The target is a Nudix hydrolase domain-containing protein from the Parcubacteria group: MPNYEKFMISQVGVWVKDGKVLILEDASKPGLYVIPGGRIDEQEEAEVAFARELKEEIGMDVFEKGEHLMTYPWYAGERKVPYCAVAYRITSDHADIQLSFEHLQYKWITQEEINDYNYIWPCTAEMLRKGFERKEI

The starting binder is an antibody Fv: VH: QVQLVQSEAEVKKPGSSVKVSCKASGGRFSDEGFSWVRQAPGQGLEWMGGIIPFVDLPNYAQKFQGRVTITADKSTSTAYMELSSLRSEDTAVYYCARGLDRSHYPDLGILAYWGQGTLVTVSS VL: DIQMTQSPSSLSASVGDRVTITCRASQSIIQYLNWYQQKPGKAPKLLIYAARNLQSGVPSRFSGSGSGTDFTLTISSLQPEDFATYYCQQDYDDYPTFGQGTKVEIK

The predicted pose of the binder on its target:
Amino acid sequence: MPNYEKFMISQVGVWVKDGKVLILEDASKPGLYVIPGGRIDEQEEAEVAFARELKEEIGMDVFEKGEHLMTYPWYAGERKVPYCAVAYRITSDHADIQLSFEHLQYKWITQEEINDYNYIWPCTAEMLRKGFERKEI
Amino acid sequence: QVQLVQSEAEVKKPGSSVKVSCKASGGRFSDEGFSWVRQAPGQGLEWMGGIIPFVDLPNYAQKFQGRVTITADKSTSTAYMELSSLRSEDTAVYYCARGLDRSHYPDLGILAYWGQGTLVTVSS
Amino acid sequence: DIQMTQSPSSLSASVGDRVTITCRASQSIIQYLNWYQQKPGKAPKLLIYAARNLQSGVPSRFSGSGSGTDFTLTISSLQPEDFATYYCQQDYDDYPTFGQGTKVEIK
């Protein structure tokens, strides 16, 4: 029987609003940025996990989950931790960003500013760029 | 709230093994790393190793490679550290500690929550 | 291994004094440096993470600074409960290491 790799899976919400996308500065890795979201817990349904993480990280109670933007598996760090990130477009009328202690600050950045920041994951910049892409009608 | 409760103190003979447990409550056991740190009497802190329970991925300090085994049991929310071939120099308080970090990257290094410590005495 | 060297190994101070403890890494660790306080018979307590971020519940008289190889913990006005041993610890790589500790004693 083939051995199947087991990945830690995170879901992130790419929220583009008024020509800008939301990024958060990680408290444990100052100077590095992430997209709001987080890991699916053991036995947790993916939709429940996504809503929970957005509420925990930015205080978002209501949002619409849009299209899938990107799935990116990789082996993280020197220990080669099998990690997989899944990005979805989100939209919301939510106004007040309420950060947990896990993040130092948030920023709304333009597409042109994406390369001005450093990110924890190798895939984050591309996920952000996909947030500015439009589907063909 | 995160709480870590460790097993009771032990007295061991040289050449034997000890297995210390660390039961976690609060937080999410599988997502965050557990570290084991020891402190010999009158000495400083020494990181021994840690584990990321979800992927069952232990990591060991070079000094302890080959003598330490770190495991986790997700069903009981309990981490374990087993140290074999004990010597008198292994007499120490052994702490489990848990990461602060619920970031997009698991890590073993910011030790926000600590168990009460388990004294292991190695004597003839 | 990344070696962490604290200075001084011990110091004596009075309540109200400003206390400074330094920590030097054997290579750049950027800002991935944590500070812990330990009282006799107790587990260590996280004070500061990522060089300057104050852990929840830690008094504002504690502060951290530095980047690269040189880091400082400052207690602006020493209180009776601050007499303890302080450790720095890097988490830059996957093999955390601690400094040897600095004992702060009553004068």

The site mixes hydrophobic residues (M8, V34, Y83, W121) with charged ones (R39, D41, R79, E102). Binder residues carry H: (heavy) or L: (light) and are numbered sequentially along each chain; target residues have no prefix. All structures and outcomes are computed predictions, not laboratory measurements.

## Trial 1

The backbone of H:D31 hydrogen-bonds to R39, while its carboxylate lies near D41. Will D to S at position H:31 strengthen predicted binding?

Result: Yes, predicted binding strengthens, and this variant becomes the baseline. Serine keeps the backbone bond and probably helps by removing repulsion from D41.

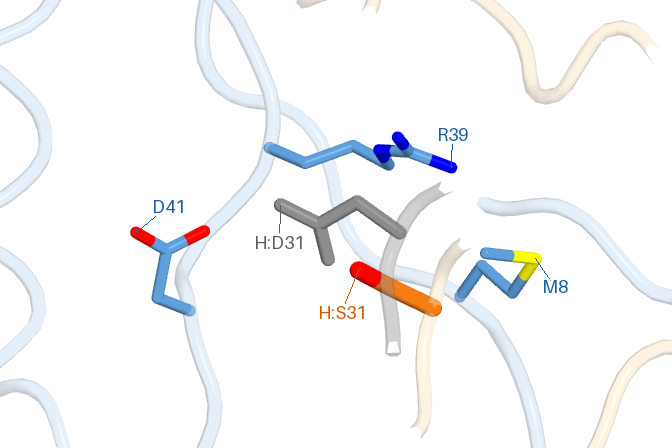
D to S at position H:31 with M8, R39 and D41 (old side chain gray, new orange, target blue). Here and below, any dashes link polar atoms that lie close in one sampled model; the text follows the consensus of the predictions, so the two can differ.

## Trial 2

H:V55 grazes K6, M8 and P82; H:S103 hydrogen-bonds to E102; L:D94 bonds to R79's backbone near E78. Are V to I at position H:55, S to Y at H:103 and D to K at L:94 bad news for predicted binding?

Result: Yes, the prediction is far worse. No reliable pose emerges, so contacts cannot explain why.

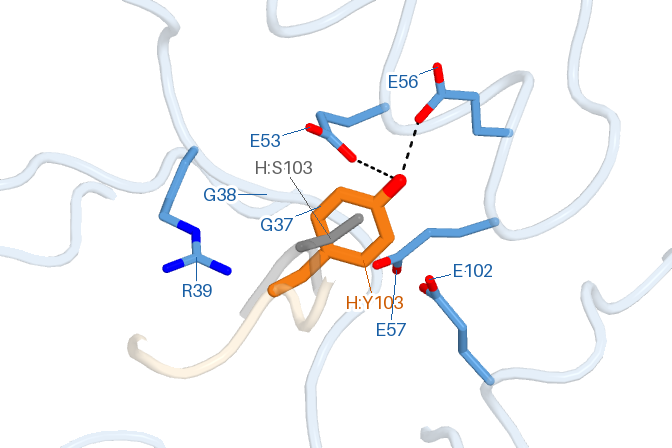
S to Y at position H:103 with R39, E53, E57 and E102.

## Trial 3

H:P106, in CDR-H3, rests against M8 and Y83; L:Q31 brushes P30. Do P to I at position H:106 and Q to F at L:31 make a stronger predicted binder?

Result: Yes, far stronger in the model, and both join the baseline. H:I106 retains M8 and forms a backbone hydrogen bond with Y83, while neighboring H:Y105 gains D26. L:F31 makes no lasting contact. Replacing proline frees a backbone NH, a plausible cause, though neither mutation is tested alone.

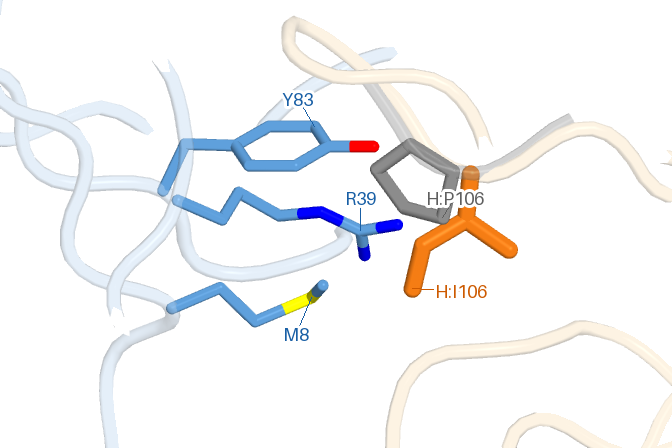
P to I at position H:106 with M8, R39 and Y83.

## Trial 4

H:L57 bonds through its backbone to R79, which L:D94 also touches. True or false: L to Q at position H:57 with D to T at L:94 would cost predicted binding.

Result: True, much predicted binding is lost. L:T94 touches E78 and R79, but H:Q57 disengages and H:S103 loses its bonds to R39 and E53. These losses may outweigh any relief of repulsion from E78.

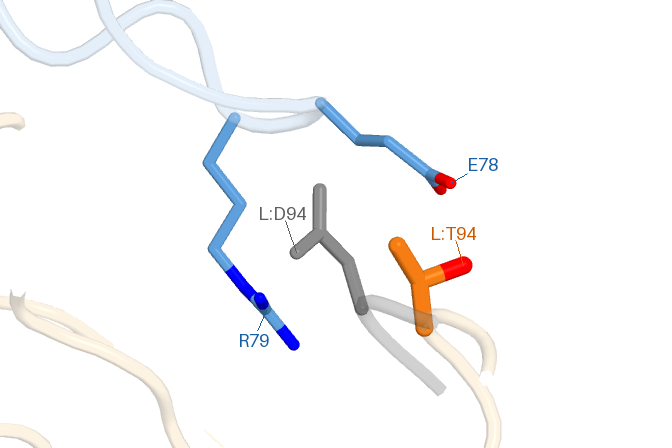
D to T at position L:94 with E78 and R79.

## Trial 5

H:S30 hydrogen-bonds to E42; H:H104 nestles against V34, G37 and W121. Are S to A at position H:30 and H to Y at H:104 a predicted gain or loss?

Result: Seemingly a loss. Alanine gives up the E42 bond. Tyrosine reaches E57, but H:S103 again loses its R39 and E53 bonds, perhaps because the larger ring shifts the loop.

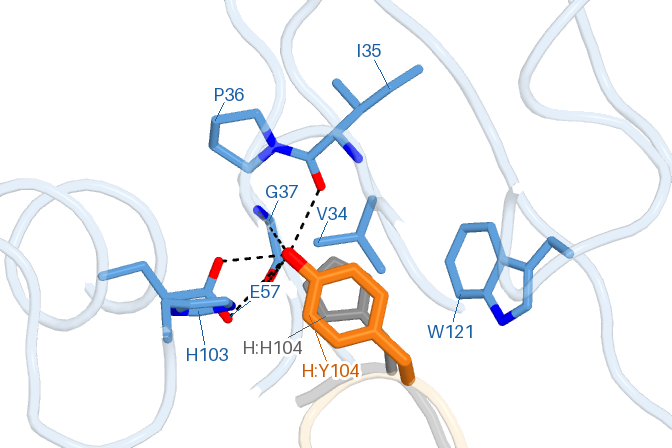
H to Y at position H:104 with V34, G37, E57 and W121.

## Trial 6

H:R28 forms a salt bridge with D41 but sits near R52; H:L100 has no stable contact; L:N53 bonds to A27's backbone. Will R to T at position H:28, L to M at H:100 and N to Q at L:53 strengthen predicted binding?

Result: Yes, modelled binding improves, and all three enter the baseline. H:T28 meets E42, H:M100 grazes S28 and F101, and L:Q53 reaches L104. New packing and less repulsion from R52 may together repay the lost bonds.

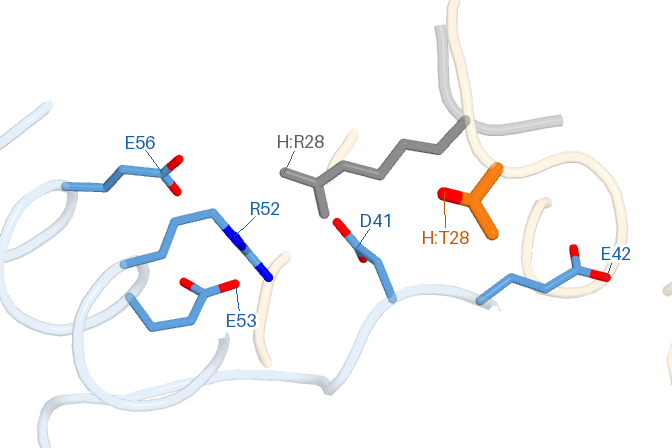
R to T at position H:28 with D41, E42 and R52.

## Trial 7

Framework residue L:Y49 lies against A27 and S28. Is Y to W at position L:49 bad news for predicted binding?

Result: Yes, very bad news in the model. Tryptophan adds F101, yet H:S31 loses a bond to R39 and H:F54 leaves F7 and P82. The bulkier ring may tilt the whole binder.

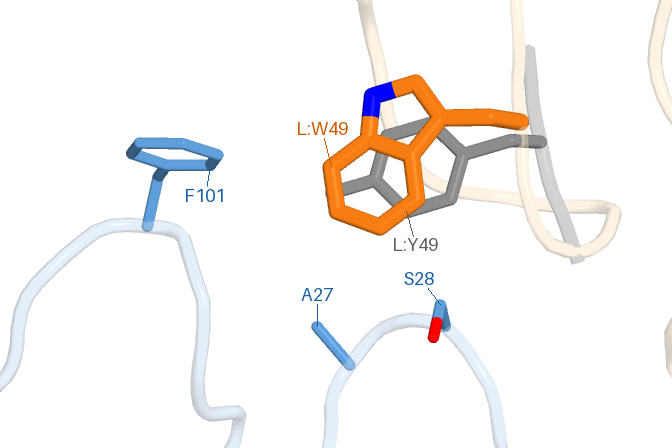
Y to W at position L:49 with A27, S28 and F101.

## Trial 8

L:D93, in CDR-L3, has no persistent target contact. Does D to S at position L:93 make a stronger predicted binder?

Result: No, it is predicted to bind about as well, and the baseline stands. Serine also stays clear of the target, which probably explains the indifference.

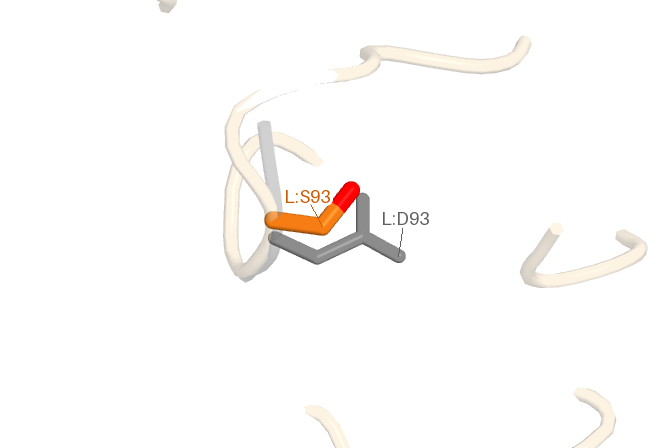
D to S at position L:93, with no target residue near enough to draw.

## Trial 9

H:D101 skims E102, H:R102 hydrogen-bonds to S28, and L:Y95 has no regular target partner. True or false: D to P at position H:101, R to H at H:102 and Y to T at L:95 would cost predicted binding.

Result: True, predicted binding falls. H:H102 bonds to D26 and R39, but H:S103 loses its E53 bond and H:H104 its G37 bond. Proline may strain the loop, though its effect is not isolated.

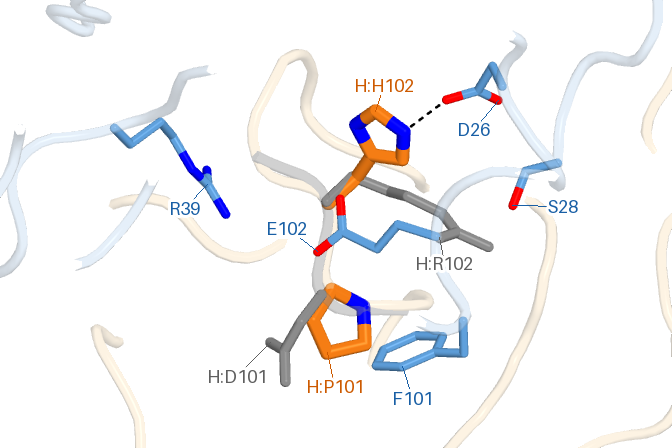
D to P at position H:101 and R to H at H:102 with D26, S28, R39 and E102.

## Trial 10

H:L57 touches R79; H:Y105 bonds to D26 and contacts K29 and I120; H:I106 engages M8 and Y83. Are L to S at position H:57, Y to P at H:105 and I to M at H:106 a predicted gain or loss?

Result: Seemingly a large loss. H:S57 bonds to R79 through its backbone, H:P105 touches only W121, and H:M106 trades Y83 for V81. Losing the tyrosine's ring and hydroxyl, along with the Y83 bond, probably contributes.

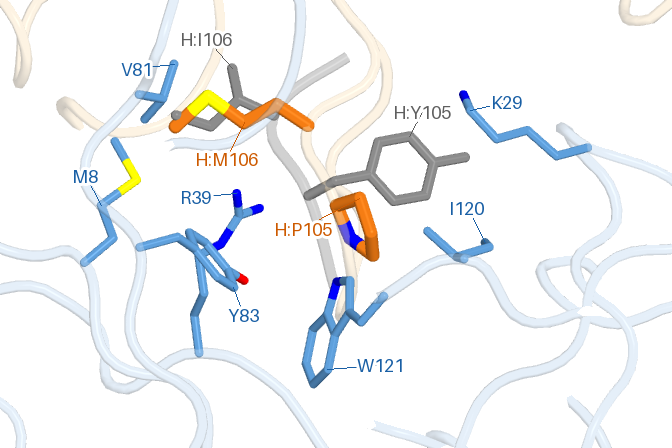
Y to P at position H:105 and I to M at H:106 with M8, K29, Y83 and W121.

## Trial 11

H:I106 contacts M8 and bonds to Y83; L:Y92 and L:Y95 lack stable contacts. Will I to P at position H:106, Y to N at L:92 and Y to T at L:95 strengthen predicted binding?

Result: No, predicted binding is far weaker. Proline keeps M8 but loses Y83. This supports the backbone explanation from trial 3, although the light-chain mutations could act indirectly.

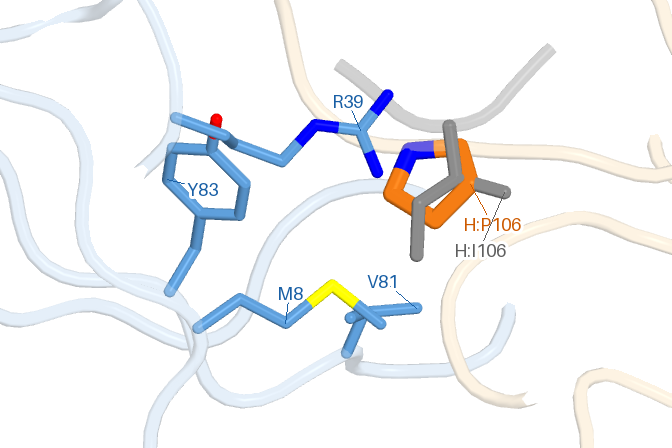
I to P at position H:106 with M8, V81 and Y83.

## Trial 12

H:S31 bonds to R39; H:F54 covers K6, F7 and P82; L:Q53 touches L104. Are S to D at position H:31, F to K at H:54 and Q to R at L:53 bad news for predicted binding?

Result: Yes, the prediction worsens. Aspartate again sits near D41, lysine exchanges the aromatic ring's contacts for M8, and arginine retains L104. Repulsion and lost packing are both plausible causes.

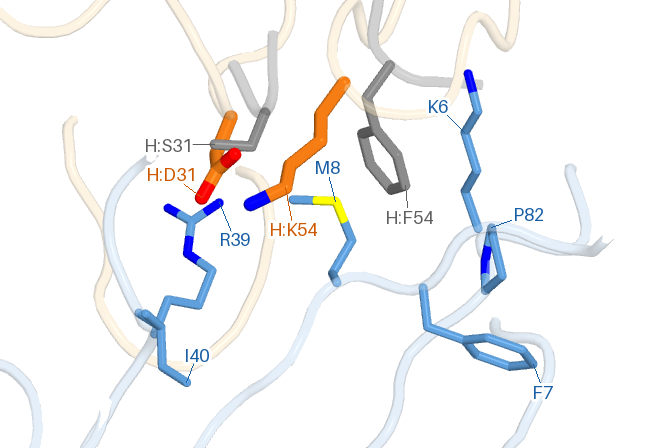
S to D at position H:31 and F to K at H:54 with F7, M8, R39 and P82.

## Trial 13

Neither H:G33 nor L:Y95 consistently touches the target. Do G to A at position H:33 and Y to T at L:95 make a stronger predicted binder?

Result: No, expected binding is about the same, and neither is kept. Neither gains a contact, and the tie suggests that L:T95 does not drive the losses in trials 9 and 11.

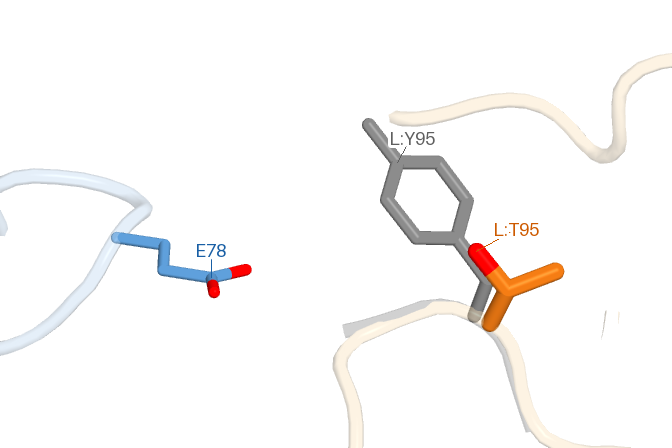
Y to T at position L:95 with E78.

## Trial 14

H:S31 bonds to R39 through both backbone and side chain. True or false: S to W at position H:31 would cost predicted binding.

Result: False; predicted binding is retained, and the baseline stands. Tryptophan swaps the R39 bonds for packing against F7 and M8, while H:F54 loses F7. The new packing apparently compensates, and like serine, tryptophan places no negative charge near D41.

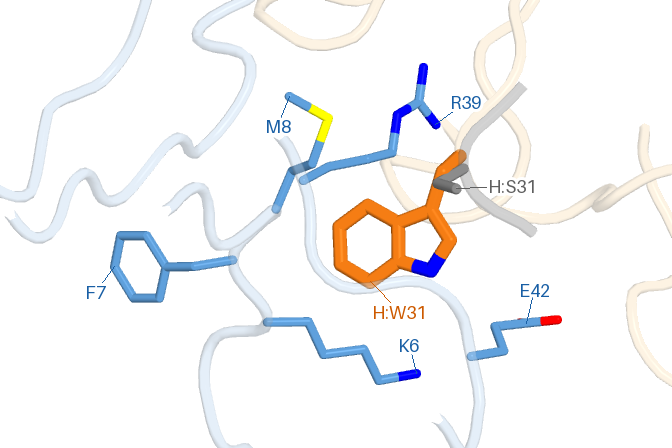
S to W at position H:31 with F7, M8 and R39.

## What the predictions favor

The best design, predicted to bind far better than the start, carries the mutations of trials 1, 3 and 6: VH: QVQLVQSEAEVKKPGSSVKVSCKASGGTFSSEGFSWVRQAPGQGLEWMGGIIPFVDLPNYAQKFQGRVTITADKSTSTAYMELSSLRSEDTAVYYCARGMDRSHYIDLGILAYWGQGTLVTVSS VL: DIQMTQSPSSLSASVGDRVTITCRASQSIIFYLNWYQQKPGKAPKLLIYAARQLQSGVPSRFSGSGSGTDFTLTISSLQPEDFATYYCQQDYDDYPTFGQGTKVEIK

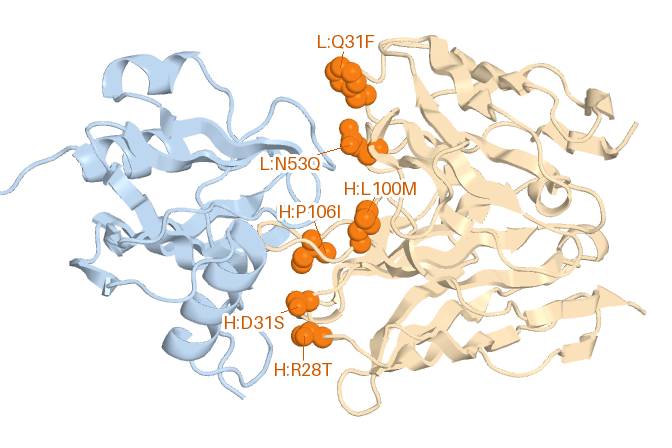
The final complex, with the target pale blue, the binder pale orange and mutated side chains as orange spheres.

The predictions favor an interface centered on CDR-H3: small, polar H:S103 bonding to R39, E53, E57 and E102; H:H104 against V34 and W121; H:Y105 offering its ring and hydroxyl to D26; and hydrophobic H:I106 on M8, its backbone free to bond with Y83. Around this core, they favor an uncharged residue at H:31, an aromatic at H:54 and leucine at H:57 beside R79. Many of these preferences are inferred from combined mutations.

They argue against an acid near D41, tryptophan at L:49 and, less certainly, proline at H:101, H:105 or H:106. A new contact seems a poor trade when it disturbs the hydrogen bonds of CDR-H3.